The target is the CS1 type fimbrial major subunit: MIKQWAIAASLGAATLMSSQVFAAREEHEFEISVNIPTLAFYVIPAETDWIHREQRLPWNPHTSTLGGLRKYFDVKHDTSAIEARLESEPYISNGNDAENIYLRVSFNGQELSHDTQPRQVVSAQDAMTGSRVRLDIEPTVPSGGYKPGNFYGNVLLVFSAAAP

The starting antibody Fv, numbered sequentially along each chain, is: VH: EVKLEESGGGLVQAGGSMKLSCVASGFLFKNYLMNWVRQSPEKGLEWVAEISTKEQDYATHYAESVKGRFSISRDDSRSTVYLQMNNLRAEDTGIYYCTRQSYALFLALAYWGQGTSVTVSS VL: DIVLTQSPASLAVSPGQRATISCRPSESLDDILSLGFNWFQQKPGQPPKLLIYAASNLESGVPARFTGSGSGTDFSLNIHPMEEDDIAMYFCQQRYNSRRTFGGGTKLEIK

Structure prediction before any mutation:
């Protein structure tokens, strides 16, 4: 018996780091939220201290490129495969929608979507055994390149059990 | 059944080096993180090191007290985890246990070897 | 790291009575971190043995007279009724940030 539970809705608004006019550094931050774990079904970060903080994508000033984020999760389900989806379209914004940086989110190698049915991300066998799997978040280069400014957003992952 | 058998302990002078081994059986070793925990009368139980799987590039974590001096490694083809201990100090004296977590028990350290004794003389 | 403070360091209990061992984390553990809170028993000459996982769940083969409870900054292990077989050291343990920290231990004896 598995149901989706309370989703922690997180807002990035108040955490806007004040980029002084004189700062050369741009901020690309977002927050990641996941389901509440139980012994019968859990998807938890392998290291717990980062999930409660805003995540920063690394900026490489030499190449003018934005890097991705890689985080590991421990997953378990007593009886079923684990499915995942995104609650909303994943992007970070500086307040100008034309300059949004969209994110490609993959869990255990499976790209997730916000507007379709959940995808299986852990087979029933691997979920019943338990395993450590990887979350990948990669920016998509906007057409016209990355624009200046501080970018903020949210990535909200929802995990559920596959129906038997 | 899960079995973990440590070896390689003994007497060593301060400043010396020693390498511990732990041979595992009864589970698919390559899929599991492995840990070392040590025990002394003065400090009790103290987690020492963890090594992850190939899928996580064999990433390692160390207790602050041993960082820079100890190195954990593994050989999945031999189902063996190692602890290389360098620049040993008297405070490293103790029984060293190889341990494995259990996903069914929310990653609790459910499986322990019998331990191997390390004595660092001054 | 989360520091675990166990009390008492030593406890003597008559057979049939209740033994209570306290463990206090240096930071309050929410429901998620509490899933990483465990109790171990260690008899002389043996490795530690897991008794309680996720604060209150008995490991297979552990007698029902062992009870784990607590939340936040106050966790306890209760043994009732105390039996001679329960003479051992007891340790609490917390998993945090891929690290594990142990309490200082409690020596439990027959009074």
């Amino acid at each position: 018996m598995i149901k989706q539970w309370a989703i922690a809705a997180s807002l990035g608004a108040a955490t806007l780091m004040s980029s002084q006019v004189f700062a050369a550094r741009e901020e690309h931050e977002f927050e990641i939220s996941v389901n509440i774990p139980t012994l019968a079904f859990y998807v938890i970060p392998a290291e717990t201290d980062w999930i409660h903080r805003e995540q920063r994508l690394p900026w490489n000033p030499h190449t003018s490129t934005l890097g991705g984020l890689r985080k590991y999760f421990d997953v378990k389900h007593d009886t079923s495969a684990i499915e995942a989806r995104l609650e909303s379209e994943p992007y970070i914004s500086n307040g100008n929608d034309a300059e949004n940086i969209y994110l490609r989110v993959s869990f255990n190698g499976q790209e997730l979507s916000h507007d379709t049915q959940p995808r299986q991300v852990v087979s029933a066998q691997d979920a019943m055994t338990g395993s450590r799997v990887r979350l990948d978040i990669e920016p998509t280069v906007p057409s016209g390149g990355y624009k200046p400014g501080n970018f903020y957003g949210n990535v909200l992952l929802v995990f559920s059990a596959a129906a038997p | 059944e899960v079995k973990l058998e440590e070896s390689g302990g003994g007497l060593v002078q301060a400043g010396g080096s020693m390498k511990l081994s732990c041979v595992a059986s009864g589970f698919l070793f390559k899929n599991y993180l492995m840990n070392w925990v040590r025990q002394s009368p003065e400090k009790g139980l103290e987690w020492v090191a963890e090594i992850s799987t190939k899928e996580q590039d064999y990433a390692t974590h160390y207790a602050e007290s041993v960082k820079g001096r100890f190195s954990i490694s593994r050989d999945d083809s031999r189902s063996t985890v190692y602890l290389q201990m360098n620049n040993l100090r008297a405070e490293d004296t103790g029984i060293y246990y190889c341990t494995r977590q259990s996903y069914a028990l929310f990653l609790a350290l459910a499986y322990w070897g019998q331990g191997t004794s390390v004595t660092v003389s001054s | 790291d989360i520091v675990l403070t166990q009390s008492p360091a030593s406890l003597a209990v008559s057979p049939g009575q209740r033994a209570t061992i306290s463990c206090r984390p240096s930071e309050s553990l929410d429901d998620i971190l509490s899933l990483g809170f465990n109790w171990f028993q260690q008899k002389p000459g043996q490795p530690p043995k897991l008794l309680i996982y996720a604060a209150s769940n008995l490991e297979s083969g552990v007698p029902a007279r062992f009870t784990g409870s607590g939340s936040g900054t106050d966790f306890s292990l209760n043994i009732h009724p105390m039996e001679e077989d329960d003479i051992a050291m007891y340790f609490c343990q917390q998993r945090y940030n891929s690290r594990r920290t142990f309490g200082g231990g409690t020596k439990l004896e027959i009074k």

All structures and outcomes here come from computation, and none has been measured.

What happens when heavy Y103G and L107P put glycine and proline into CDR-H3? The starting design has no reliable placement on the target, so Tyr103 and Leu107 have no contacts to assign.

Result: Predicted affinity decreases. The model cannot place this design either, so contacts do not explain the drop.

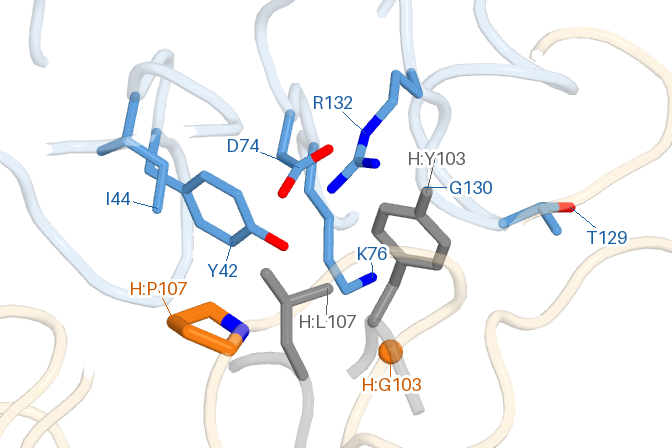
Heavy Y103G and L107P with target residues including Tyr42, Ile44 and Asp74; close-ups show old side chains in gray, new ones in orange and target residues in blue. Only one of the repeated predictions is pictured each time, with dashes for its possible hydrogen bonds; the text follows the consensus of the predictions, so the two can differ.

How does the starting design respond to heavy F106M in CDR-H3 with light N97R in CDR-L3? Neither Phe106 nor Asn97 has identifiable partners.

Result: Predicted affinity stays about the same, and the changes are not kept. Heavy Met106 rests against target Leu39, Tyr42 and Ile44, and the backbone of light Arg97 hydrogen-bonds to target Thr48, but these plausible contacts bring no advantage.

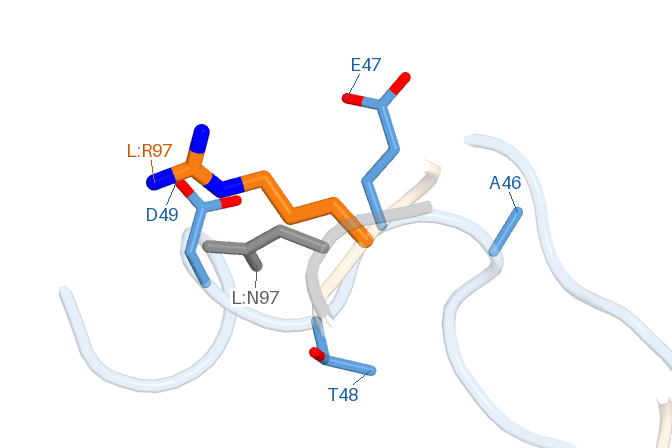
Light N97R with target Ala46, Glu47, Thr48 and Asp49.

What does light I32L do by itself? It moves a side-chain branch in CDR-L1, where the contacts of Ile32 are unknown.

Result: The change is predicted to be harmless, without a gain, and is set aside. The binding geometry remains uncertain.

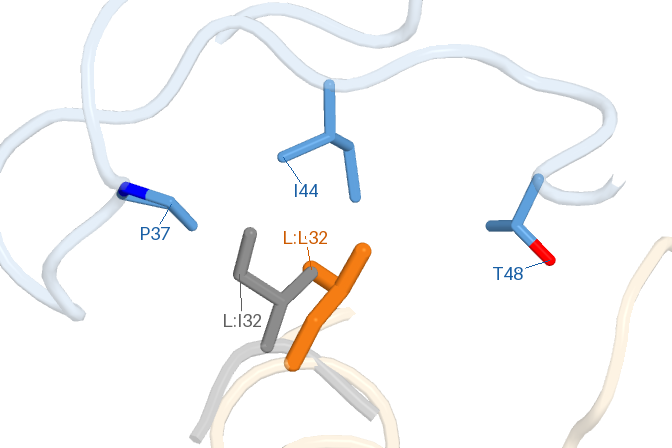
Light I32L with target Pro37, Ile44 and Thr48.

What about heavy F106L with light L35K and Y96F? These remove a ring from CDR-H3, add a charge to CDR-L1 and take a hydroxyl from CDR-L3, all at positions with unresolved contacts.

Result: This design is expected to bind about as well as the start, which remains the parent. No dependable complex emerges.

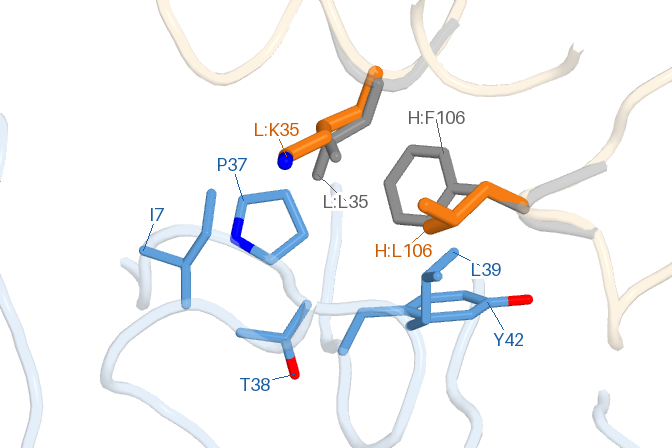
Heavy F106L and light L35K with target Ile7, Pro37, Thr38, Leu39 and Tyr42, the parent overlaid on the new pose.

How does heavy Q101R fare alone? It puts a positive charge in CDR-H3 in place of neutral Gln101, whose partners are undefined.

Result: The design is a poorer predicted binder. The arginine has no trustworthy position against the target, leaving the cause open.

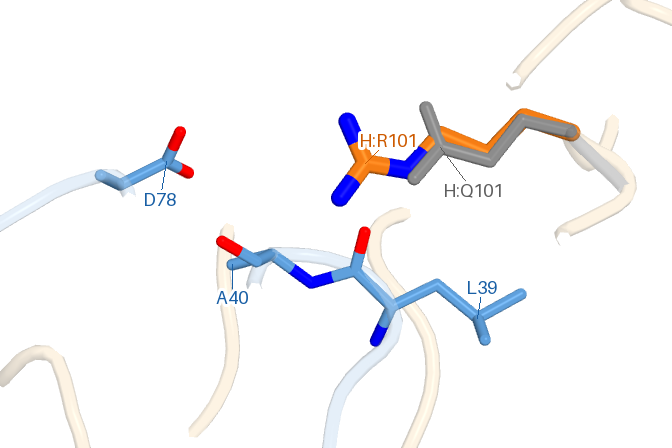
Heavy Q101R with target Leu39, Ala40 and Asp78, the parent overlaid on the new pose.

What follows from heavy L107V with light A54I and Y96F? Leu107 shortens, Ala54 in CDR-L2 grows and Tyr96 loses its hydroxyl; none has established contacts in the parent.

Result: The combination is predicted to be harmful. Its placement is too uncertain to suggest why.

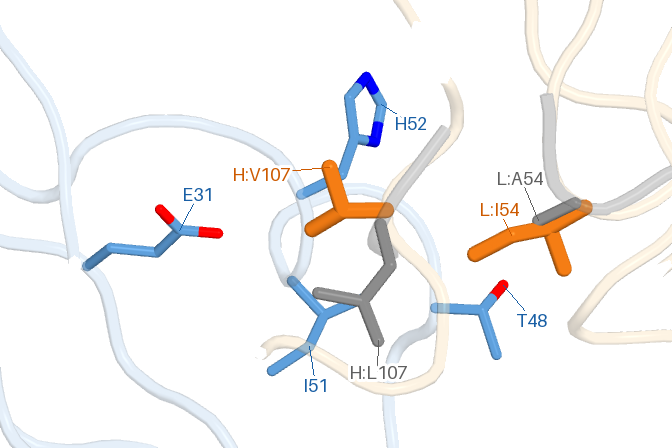
Heavy L107V and light A54I with target Glu31, Thr48, Ile51 and His52, the parent overlaid on the new pose.

What if heavy Y103F joins light L33F and Y53D? These alter CDR-H3, CDR-L1 and the light framework, again at residues without assignable partners.

Result: This is expected to be a weaker binder, with no reliable contacts to interpret. The start is still the parent.

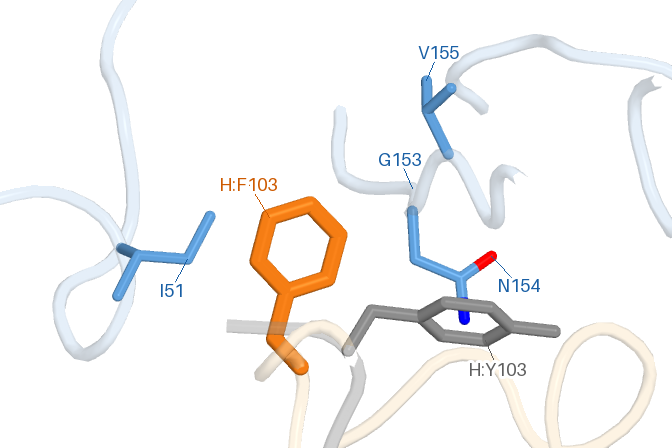
Heavy Y103F with target Ile51, Gly153, Asn154 and Val155, the parent overlaid on the new pose.

What comes of heavy Q56E and Q101R with light G36L? Glutamines in CDR-H2 and CDR-H3 become charged, and a CDR-L1 glycine gains a side chain. Their original contacts are unknown.

Result: Predicted affinity increases greatly, and this design becomes the parent. In a now well-defined complex, heavy Glu56 lies against target Tyr72 and forms a salt bridge with target Arg132. Heavy Arg101 pairs with target Asp74, though it also sits near the positive Arg132. Light Leu36 only grazes target Ile44 and Thr48.

Two complementary charge pairs may fix the antibody's orientation. No single change can take the credit, and since Q101R alone is predicted to be harmful, any benefit from it apparently depends on its companions.

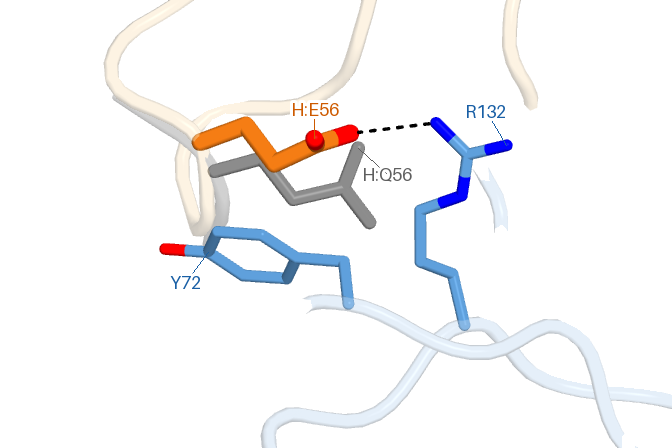
Heavy Q56E with target Tyr72 and Arg132.

How does this parent take heavy L107V? Leu107 sits against target Tyr42, Ile44 and Asp74, all on strands.

Result: Predicted affinity decreases sharply, and the model no longer settles on a complex. Valine is hydrophobic too, but it is shorter and branches nearer the backbone, so it probably cannot fill the same space.

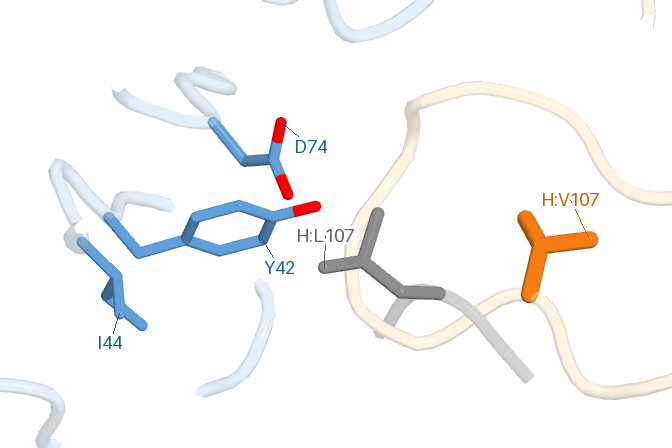
Heavy L107V with target Tyr42, Ile44 and Asp74.

What is the effect of heavy E56Q with light L36F? Glu56 touches target Tyr72 and pairs with Arg132, while Leu36 brushes target Ile44 and Thr48.

Result: The design is a far poorer predicted binder and loses its defined placement. Glutamine resembles glutamate in shape but cannot form the salt bridge, and phenylalanine might crowd the interface. Either or both could be responsible.

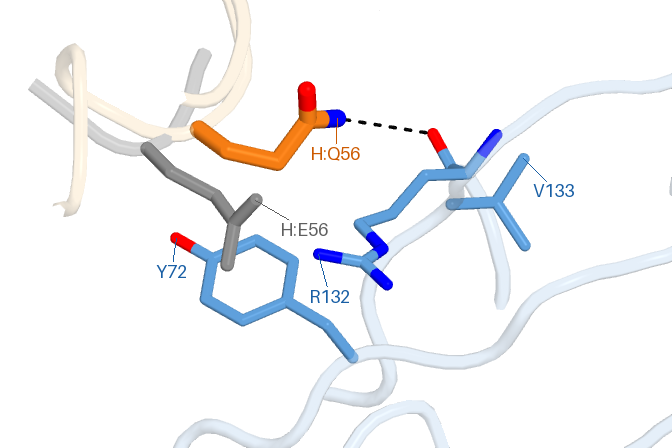
Heavy E56Q with target Tyr72, Arg132 and Val133.

What does heavy E55V do in CDR-H2? Glu55 hydrogen-bonds to target Tyr72 through its backbone.

Result: The change is predicted to be helpful and is carried forward. Val55 packs against the same tyrosine. The glutamate's charge has no salt-bridge partner on the target, so a compact nonpolar group probably suits this aromatic neighbor better.

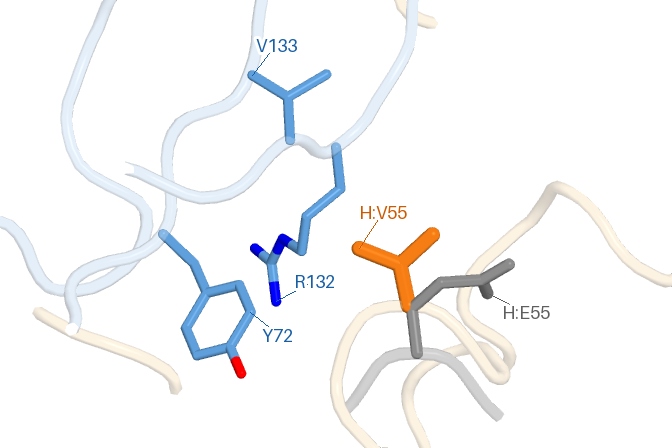
Heavy E55V with target Tyr72, Arg132 and Val133.

How do heavy E56M and light Y96H and N97T work together? Glu56 contacts target Tyr72 and Arg132, and Tyr96 leans on target Asp49. Asn97 fits along the target loop from Glu47 to Asp49, hydrogen-bonding to Thr48 and the Asp49 backbone.

Result: This is expected to be a much weaker binder, with no reliable arrangement on the target. Methionine removes a paired charge, and threonine may lack the reach for asparagine's hydrogen bonds, but their effects cannot be separated from the histidine's.

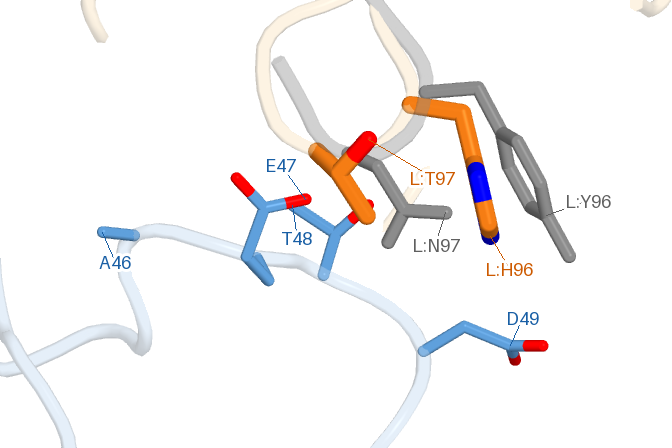
Light N97T and Y96H with target Ala46, Glu47, Thr48 and Asp49, the variant overlaid on the parent's pose.

What happens with heavy Y103W plus light D30Q and L35I? Tyr103 lies against target Asp74, Lys76, Gly130 and Ser131, hydrogen-bonding to the Arg132 backbone and, through its own backbone, to Tyr42. Asp30 hydrogen-bonds to target His52, and Leu35 just reaches target Pro37.

Result: Predicted affinity decreases greatly. The antibody shifts, and Trp103 gains contact with target Thr129 but lacks the bond to Arg132. Light Gln30 only skims His52, while light Ile35 and Ile32 settle against Pro37 and Ile44, respectively. Heavy Leu33 loses target Arg132, and heavy Phe106 and Leu107 lose Ile44. The larger ring may displace its neighbors, although the light changes could contribute.

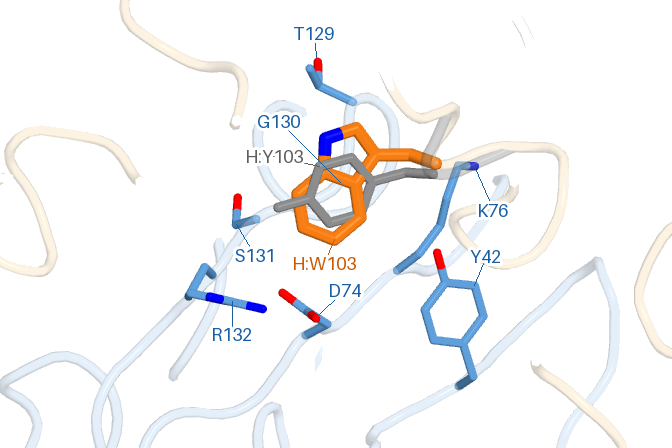
Heavy Y103W with target residues including Tyr42, Asp74, Lys76, Thr129 and Arg132.

What about light I32L with light E59A? Ile32 touches target Pro37, whereas Glu59 in CDR-L2 makes no consistent target contact.

Result: The design is a better predicted binder and becomes the parent. Leu32 meets target Ile44 and Pro45, Ala59 has no steady partner, and light Ser98 gives up a backbone hydrogen bond to target Glu47. Leucine's nonpolar packing is a plausible cause, and its earlier neutral showing may reflect a parent with no settled interface. A contribution from E59A cannot be excluded.

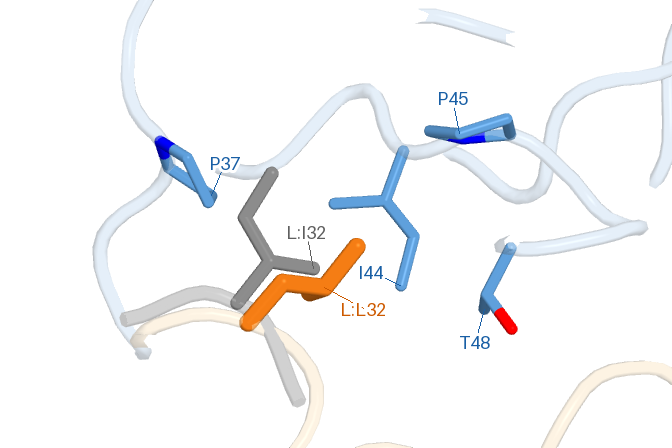
Light I32L with target Pro37, Ile44, Pro45 and Thr48.

How do heavy E56L and Y103W fare as a pair? Glu56 still contacts target Tyr72 and pairs with Arg132. Tyr103 retains its packing around target Asp74 and Lys76 and its hydrogen bonds to Tyr42 and Arg132.

Result: The pair is predicted to be very harmful. Leu56 touches the same residues without a salt bridge, and Trp103 lacks the bond to the Arg132 backbone. Light Tyr53 gains target Leu39, but heavy Leu33, Val55 and Leu107 lose Arg132, Tyr72 and Ile44, respectively. The losses shared by both tryptophan designs suggest that the ring fits poorly, though neither tests it alone.

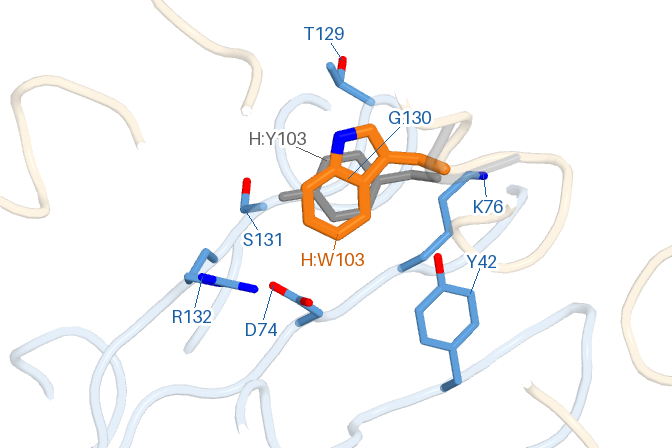
Heavy Y103W with target residues including Tyr42, Asp74, Lys76, Gly130 and Ser131.

The best design overall carries heavy E55V, Q56E and Q101R with light I32L, G36L and E59A, and is expected to be a far stronger binder than the start: VH: EVKLEESGGGLVQAGGSMKLSCVASGFLFKNYLMNWVRQSPEKGLEWVAEISTKVEDYATHYAESVKGRFSISRDDSRSTVYLQMNNLRAEDTGIYYCTRRSYALFLALAYWGQGTSVTVSS VL: DIVLTQSPASLAVSPGQRATISCRPSESLDDLLSLLFNWFQQKPGQPPKLLIYAASNLASGVPARFTGSGSGTDFSLNIHPMEEDDIAMYFCQQRYNSRRTFGGGTKLEIK

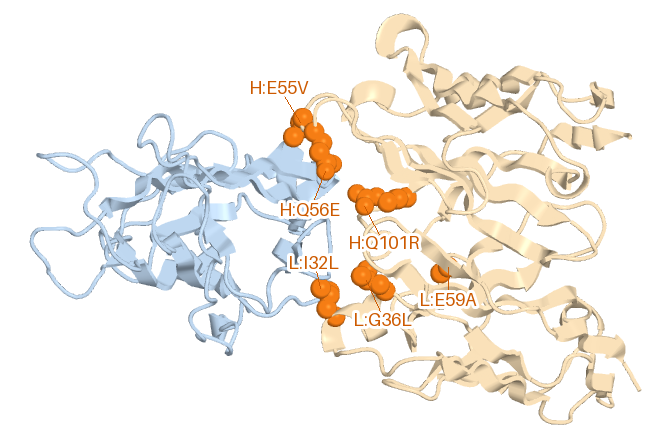
The whole final complex, with the target in pale blue, the binder in pale orange and side chains that differ from the start as orange spheres.

Against this target, the predictions favor matched charges beside closely fitted nonpolar groups. Heavy Glu56 and Arg101, present together, pair with target Arg132 and Asp74. A compact hydrophobic residue at heavy 55 suits target Tyr72 and Val133. Heavy Phe106 and Leu107 cover target Tyr42 and Ile44, with light Leu32 extending that patch to Pro45. Hydrogen bonds complete the interface: tyrosine at heavy 103 reaches the target's Arg132 backbone, and asparagine at light 97 engages target Thr48 and Asp49.

The clearest thing to avoid is shortening heavy Leu107 to valine. On evidence from combined changes, the predictions also disfavor removing the negative charge at heavy 56, enlarging heavy 103 to tryptophan, and replacing light Tyr96 and Asn97 together.